# Refining an Antibody Fv Against the Flagellar Chaperone FliT

The target is FliT from Shewanella, the chaperone that looks after FliD, the protein that caps the growing flagellar filament. The sequence used here may be only one domain of it.

Target sequence: MKELNRVNEALSSSLLHLDEIDVNDETGDELVSDLQGLFGQRQKLLELLVADNEFDDREYLEQQLTLTQKYKLQASKVMRHRQNLLHSGKQSQRQINVYKTIDSNR

The site is strongly acidic. D19 and E20 sit near the end of one helix, D22, N24 and D25 lie in the loop that follows, and E26 and T27 open the next helix. A second surface, around H81, N84, L85 and K90, lies alongside and adds some positive charge.

The binder is an antibody Fv, with its heavy chain written H: and its light chain L:. Residues are numbered straight along each chain, not by an antibody scheme.

Starting design: VH: EVQLVESGGGLIQPGGSLRLSCAASGLDFSKFGYSWVRQAPGKGLEWVSVIWTSGRTHYADSVKGRFTISRDNSKNTLYLQMNSLRAEDTAVYYCARRARRNDSWGQGTLVTVSS VL: DIQMTQSPSSLSASVGDRVTITCQASQDIDDYLNWYQQKPGKAPKLLIYDATSLQTGVPSRFSGSGSGTDFTFTISSLQPEDIATYYCQQKYSTPFTFGQGTRLEIK

Computed backbone of the complex, before any changes:
């Protein structure tokens, strides 16, 4: 729980920064990449928590599911825009790789 | 409390050069991209240029090759170097913060290009 | 380049009227469109971002709708202080083009 709360705080901070950034700003790509790492960490911690036979705080787990959907929706808006630019041929290969990795971690 | 203040405008002859400055305060300047937008007297808004946090730039075709946008994050200042000025560059020049929401605009500085 | 066609070019209405301004993009820009208000001698002010979202501190009589290519800006009940020129701007890709503007006057 303590590590999961720390990861959630980092996610919240990164999502607030992402909410401020112009959709055309390359900093958005860096923030999405950082979020991918944090989502991976968060997913692993949640799996350990669910597998723990002694853990029974249902309200906390429901809050985590709500946060998961919130985070996914916010990140997916940036990915949709990035994908539209890729179809027009205006995006770098690095940006394409970031998008593919986030999509696989959904 | 975010403030953007343009300066450096004035009267210049065709073919001349000016450098505009945009001093920013009340924000973390380095976290955002910035645009220049101009408005000829009695006319609409025209986007001129953008510089992103990475330093990457884009320009309107009408100014490409003549204008250079730059930034100095240590001074919280955005610049527009305008070379080979033409009468059609006469406008109020605004700097604007690029943000998803809560964007901010300066009050503008007038550039007049006239013989 | 993405062209933004704004309509009408000018509009005269009475206090209390519902005012509607439209903006059409030459290609699909999803919801990447802002609406600005500009009063004479002043810088533009953001009213609506991402096509439909009301900027903090903007009165609720202002609203935006649409996505894709067709966008609408509405003032539900016109007030005297709403005299201004209104612009749409696409923020989908450079060049970040504006509509030509709509000058709004009170009868």
């Amino acid at each position: 729980m303590k590590e999961l709360n720390r990861v959630n705080e980092a996610l919240s901070s990164s999502l607030l920064h992402l909410d401020e950034i112009d959709v055309n700003d390359e900093t958005g790509d860096e923030l999405v990449s950082d979020l991918q790492g944090l989502f991976g960490q968060r997913q692993k911690l949640l799996e350990l928590l669910v597998a723990d036979n002694e853990f029974d705080d249902r309200e906390y787990l429901e809050q985590q599911l709500t946060l998961t959907q919130k985070y996914k929706l916010q990140a997916s808006k940036v990915m949709r825009h990035r994908q539209n630019l890729l179809h027009s041929g205006k995006q770098s290969q690095r940006q394409i790789n970031v998008y593919k990795t986030i999509d696989s971690n959904r | 409390e975010v403030q953007l203040v343009e300066s450096g405008g004035g009267l210049i002859q065709p073919g001349g050069s000016l450098r505009l400055s945009c001093a920013a305060s009340g924000l973390d300047f380095s976290k955002f991209g910035y645009s220049w937008v101009r408005q000829a007297p009695g006319k609409g808004l025209e986007w001129v240029s953008v510089i992103w946090t990475s330093g990457r730039t884009h320009y309107a075709d009408s100014v490409k090759g003549r204008f250079t946008i730059s930034r100095d994050n240590s001074k919280n200042t955005l610049y527009l170097q305008m070379n080979s000025l033409r009468a059609e560059d006469t406008a109020v020049y605004y700097c604007a913060r690029r943000a998803r929401r809560n964007d901010s605009w300066g009050q503008g500085t007038l550039v007049t290009v006239s013989s | 380049d993405i062209q933004m066609t704004q309509s009408p070019s000018s509009l005269s209405a009475s206090v209390g009227d519902r005012v509607t301004i439209t903006c059409q993009a030459s290609q699909d820009i999803d919801d990447y469109l802002n609406w600005y208000q500009q009063k004479p001698g002043k810088a533009p002010k953001l009213l609506i971002y991402d096509a439909t979202s009301l900027q903090t501190g903007v009165p609720s009589r202002f609203s935006g709708s649409g996505s894709g290519t067709d966008f609408t800006f509405t003032i539900s009940s016109l007030q005297p202080e709403d005299i201004a020129t209104y612009y749409c701007q696409q923020k989908y890709s450079t060049p970040f083009t504006f509509g030509q503007g709509t000058r709004l006057e009170i009868k």

In the starting model, the heavy chain faced the acidic stretch. H:R98 paired with D22, H:R100 and H:R101 with D19, and H:R56 with E26, while H:W52 lay against D22, N24 and D25. The light chain covered the second surface through L:Y32, L:Y92 and L:F96. Every structure and every outcome below was computed, and no laboratory measurement of affinity supports any of them. Each design was compared with the best one so far, called the template.

1. The first design made the swap H:G33K in the first heavy-chain loop. Glycine has no side chain, and H:G33 made only slight contact with D25. The design came out behind in the prediction, so the template stayed as it was. The model could not place the lysine with any confidence. A positive charge should suit D25, so the likelier problem is size: a long side chain was put where there had been none.

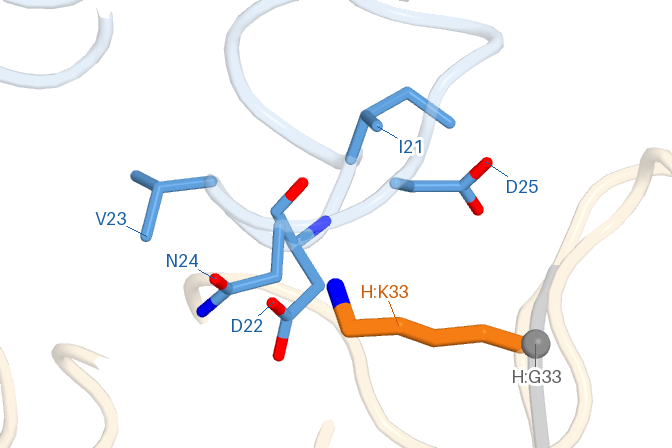
Swap H:G33K laid onto the earlier design's pose, with the old side chain in gray, the new one in orange and target residues I21, D22, V23, N24 and D25 in blue. These views use one predicted model apiece and draw its polar contacts as dashes; the discussion ignores those that don't recur across predictions.

2. Next came H:S54A, in the second heavy-chain loop. H:S54 hydrogen-bonded to E26, and alanine cannot do so through its side chain. Predicted binding was about the same, and the template was kept. H:A54 was left with a faint contact to T27, while H:F32 now also rested against I21. The lost hydrogen bond was probably worth little, or the new contact made up for it.

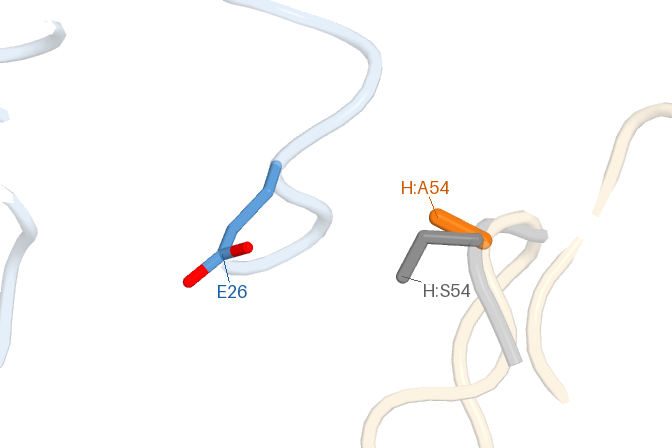
Swap H:S54A, shown with target residue E26.

3. The third design changed the light chain with L:F96Y. L:F96 lay flat against N24, and tyrosine keeps the ring while adding a hydroxyl. By the model, this design was neither more nor less likely to bind, and the template did not change. L:Y96 kept the contact with N24 and added a hydrogen bond to it. L:S93 gained one to K90, but H:F32 lost its contact with E20, so the gains may simply have been offset.

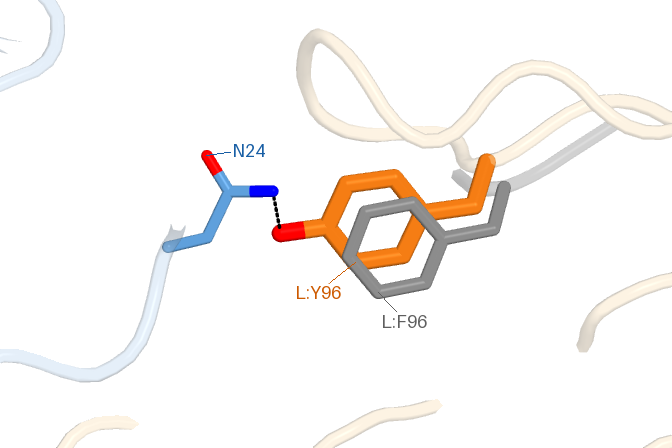
Swap L:F96Y, shown with target residue N24.

4. Attention returned to the second heavy-chain loop with H:T53R. H:T53 was a small residue in a busy place, hydrogen-bonded to D25 and T27 and resting against D25. The swap was predicted to diminish binding, and the template stood. No reliable placement emerged for the arginine. Its charge should have been welcome beside D25, which suggests that its bulk did not fit where threonine had.

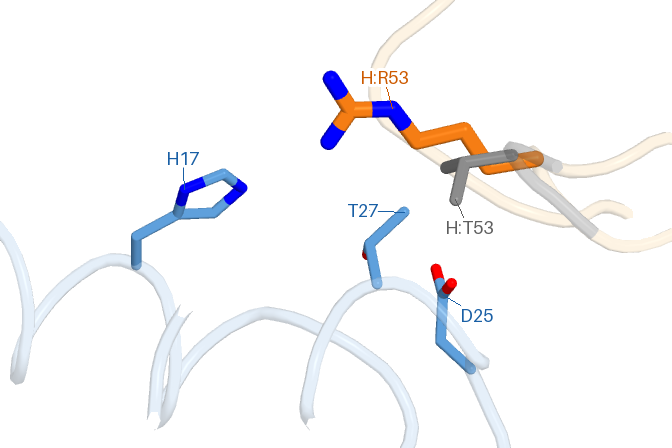
Swap H:T53R, shown with target residues H17, D25 and T27.

5. The neighbouring residue was tested with H:W52N. H:W52 spread its large aromatic surface over D22, N24 and D25. With asparagine there, the design was less likely to bind, by the model, and it was not carried forward. The new side chain had no dependable position against the target. Asparagine is polar but much smaller, and it probably could not replace the surface that tryptophan had covered.

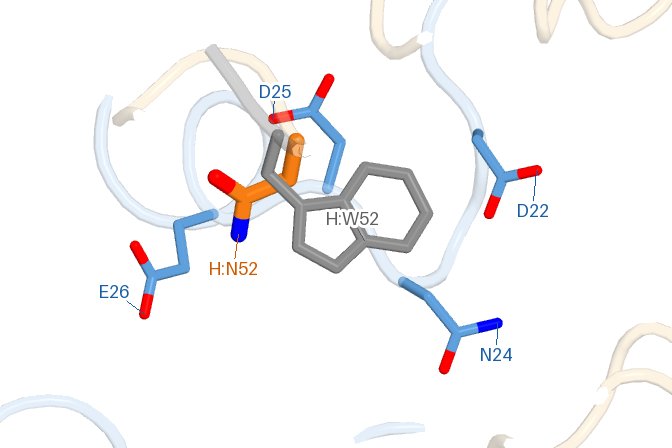
Swap H:W52N laid onto the earlier design's pose, with target residues D22, N24, D25 and E26.

6. The sixth design carried L:S93D, in the third light-chain loop. L:S93 made only light contact with N24, L85 and K90. This design came out ahead in the prediction and became the new template. L:D93 formed a salt bridge with K90, and H:F32 gained a contact with I21. The likely reason is charge: most of this site is acidic, but K90 is a lysine, and an acid on the binder suits it.

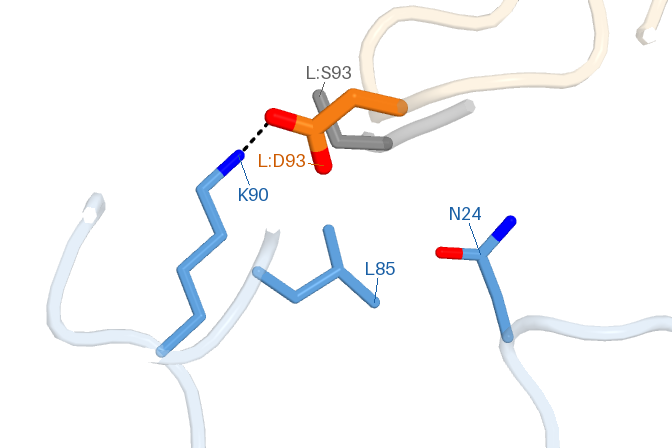
Swap L:S93D, shown with target residues N24, L85 and K90.

7. On that template, H:W52F replaced the tryptophan, which still covered D22, N24 and D25, with a smaller aromatic ring. The prediction put it behind, and the template was retained. H:F52 still reached N24 and D25 but no longer D22, and H:F32 lost its contacts with E20 and I21. New hydrogen bonds from the backbone of H:T53 to D25, and from H:R56 to the backbone of N24, did not make up the difference. The smaller ring probably covered too little.

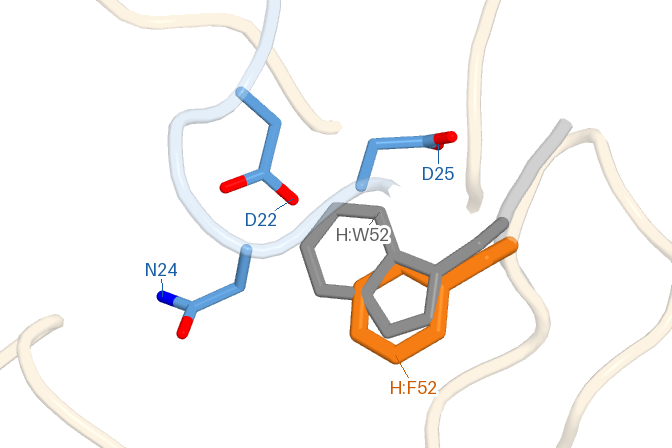
Swap H:W52F, shown with target residues D22, N24 and D25.

8. The same position then received tyrosine, H:W52Y, in place of the tryptophan and its contacts with D22, N24 and D25. Here predicted binding fell by a large margin, and the template stayed. The model found no trustworthy arrangement for H:Y52. Tyrosine is also aromatic, so an aromatic ring alone does not seem to be enough here. The contacts do not show why it fared so much worse than phenylalanine.

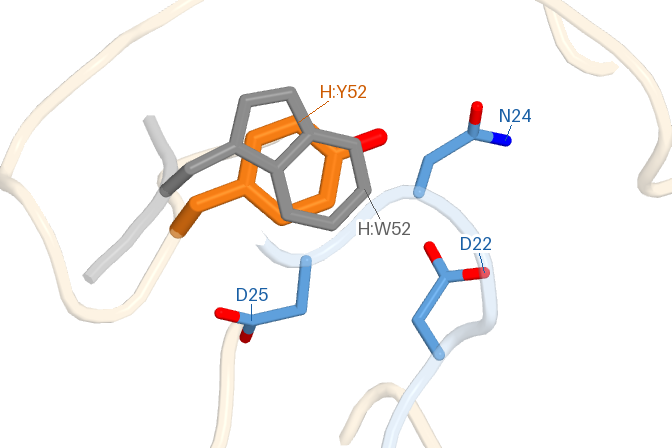
Swap H:W52Y, shown with target residues D22, N24 and D25.

9. The light chain was changed next, with L:Y92N. In the current template, L:Y92 only grazed N24 and L85. Even so, the swap was predicted to diminish binding, and it was dropped. L:N92 kept a slight touch on N24 and lost the one on L85. That is a small change in contacts for a plain loss, and the contacts do not fully explain it; the missing aromatic surface may be part of the reason.

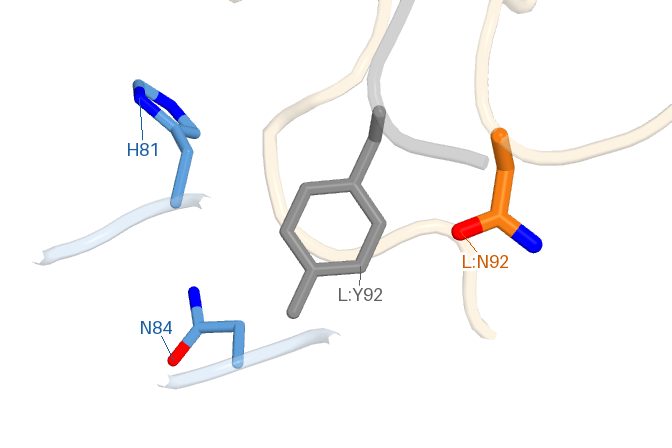
Swap L:Y92N, shown with target residues H81 and N84.

10. Two swaps were made together, H:R101K + L:Y32S. H:R101 held a salt bridge with D19, and L:Y32 lay against V23 and H81. The pair was predicted to boost binding and became the new template. H:K101 kept the salt bridge, while L:S32 made only slight contact with L85. Elsewhere, H:K31 and H:F32 reached H17 and H:N102 hydrogen-bonded to E20, although H:S54 lost its bond to E26. Because the swaps came together, neither can be given the credit.

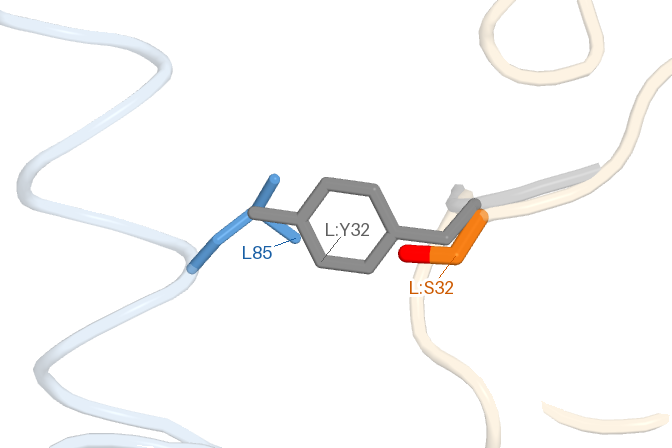
Swap L:Y32S, with the old binder laid onto the new pose and target residue L85 drawn.

11. With the template changed, H:W52F was tried again, and the tryptophan it replaced still touched D22, N24 and D25. Once more the design came out behind, and the template was unchanged. As before, phenylalanine met N24 and D25 but not D22, and the backbone of H:T53 gained a hydrogen bond to D25. The repeat supports the earlier inference that the larger ring system matters here.

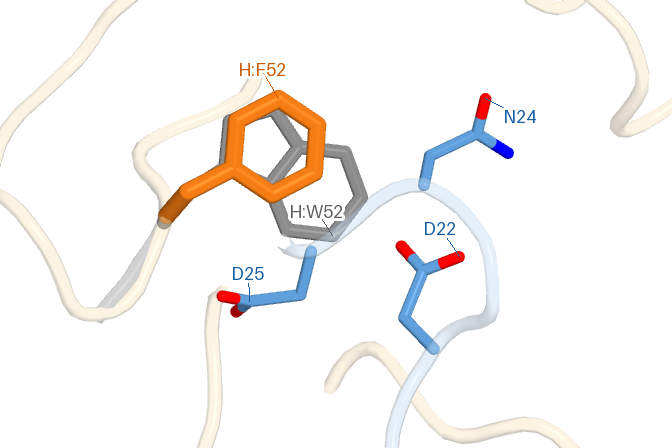
Swap H:W52F on the newer template, shown with target residues D22, N24 and D25.

12. The next swap, H:T53E, put an acid where threonine had hydrogen-bonded to D25 and T27. The design was far less likely to bind, by the model, and the template was kept. H:E53 settled into no lasting contact with the target. Charge offers a ready explanation: a negative side chain was placed in a strongly acidic neighbourhood, where repulsion is expected.

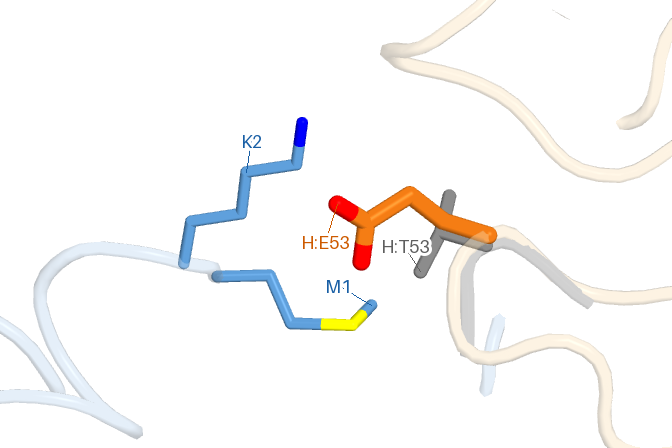
Swap H:T53E, with the old binder laid onto the new pose and target residues M1 and K2 drawn.

13. Another pair followed, H:W52F + L:Y92S. The tryptophan had its usual three contacts, while L:Y92 now lay against G89 and K90, with a backbone hydrogen bond to K90. Predicted binding declined, and the template held. H:F52 again missed D22. L:S92 hydrogen-bonded to K90, L:D30 formed a salt bridge with K90, and the backbone of H:T53 bonded to D25. The loss fits the earlier results for phenylalanine, but the share due to L:Y92S cannot be separated out.

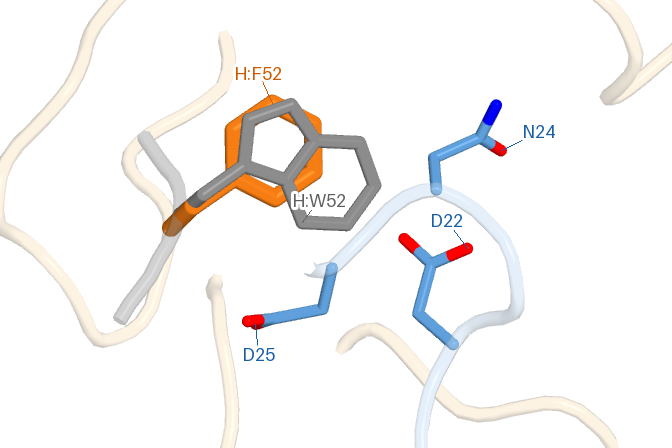
Swap H:W52F from the pair with L:Y92S, shown with target residues D22, N24 and D25.

14. A further pair joined H:T53E + L:Y92S. The threonine bonded to D25 and T27, and the tyrosine touched G89 and K90. This design also came out behind in the prediction, and the template was not replaced. H:E53 hydrogen-bonded to T27 but sat near D25, an acid beside an acid, while L:S92 had only weak contact with N24 and K90. Repulsion at D25 is a reasonable inference, though both swaps may have contributed.

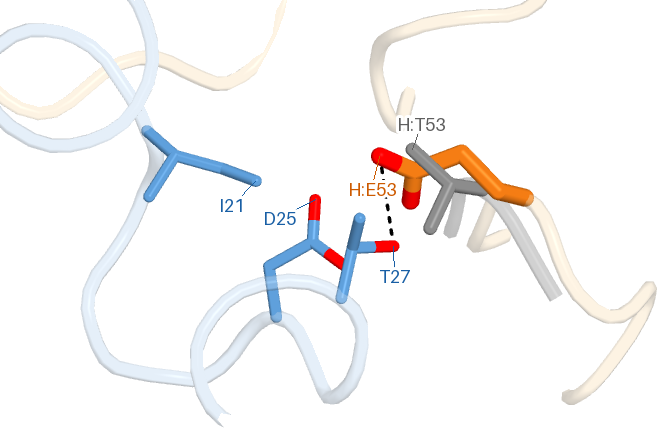
Swap H:T53E from the pair with L:Y92S, shown with target residues I21, D25 and T27.

15. The swap L:D30N removed a negative charge from the first light-chain loop. L:D30 rested against L85 and hydrogen-bonded to S88. The design was predicted to boost binding and became the template. L:N30 kept L85 but lost the bond to S88, and the backbone of H:T53 gained one to D25. That same gain appeared in designs that fell behind, so it explains little. The contacts leave the reason open.

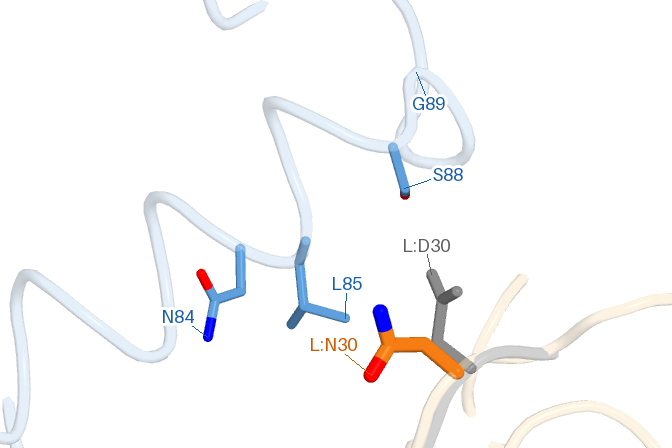
Swap L:D30N, shown with target residues N84, L85, S88 and G89.

The best design overall was therefore the one carrying L:S93D, H:R101K, L:Y32S and L:D30N. Its predicted binding was far better than that of the starting design, though its modelled interface is only moderately certain.

Final design: VH: EVQLVESGGGLIQPGGSLRLSCAASGLDFSKFGYSWVRQAPGKGLEWVSVIWTSGRTHYADSVKGRFTISRDNSKNTLYLQMNSLRAEDTAVYYCARRARKNDSWGQGTLVTVSS VL: DIQMTQSPSSLSASVGDRVTITCQASQDINDSLNWYQQKPGKAPKLLIYDATSLQTGVPSRFSGSGSGTDFTFTISSLQPEDIATYYCQQKYDTPFTFGQGTRLEIK

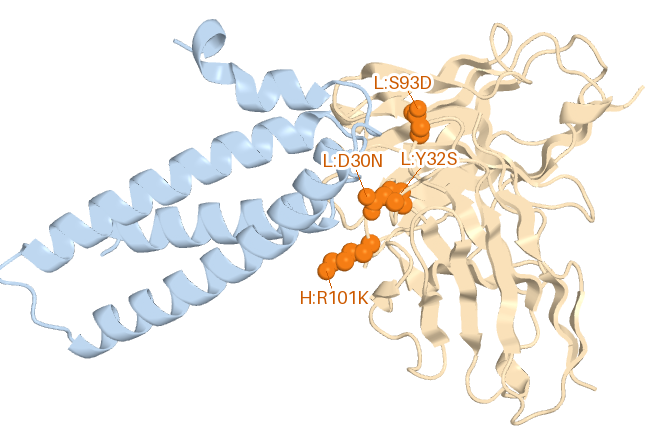
The whole final complex, with the target in pale blue, the binder in pale orange and the side chains that differ from the start as orange spheres.

What the predictions favor at this site is, first, a heavy chain that brings positive charge to the acidic stretch. In the final model H:R56 pairs with E26, H:R97 with E20, H:R98 with D22, and H:R100 and H:K101 with D19. Of these, only position 101 was varied, and there lysine kept the salt bridge arginine had made.

H:52 favors tryptophan: asparagine, phenylalanine and tyrosine all fell behind. H:53 favors a small, polar, uncharged residue such as threonine, since arginine and glutamate both lost ground, glutamate heavily when tested alone. H:33 appears to need glycine, although only lysine was tried. H:54 is more forgiving, as losing its hydroxyl changed little.

On the light chain, an acid at L:93 suits K90, and an aromatic residue at L:96 suits N24, with phenylalanine and tyrosine about equal. Tyrosine at L:92 is worth keeping: asparagine did worse, while serine was tested only alongside other swaps. Asparagine was favored over aspartate at L:30, for reasons the contacts do not show. Serine at L:32 was favored only together with H:R101K, so its own value is unknown.

The things to avoid are acids facing D25, long side chains at H:33 and H:53, and anything smaller than tryptophan at H:52. Charge should be matched residue by residue: positive toward the acidic stretch, negative only where a lysine such as K90 can meet it.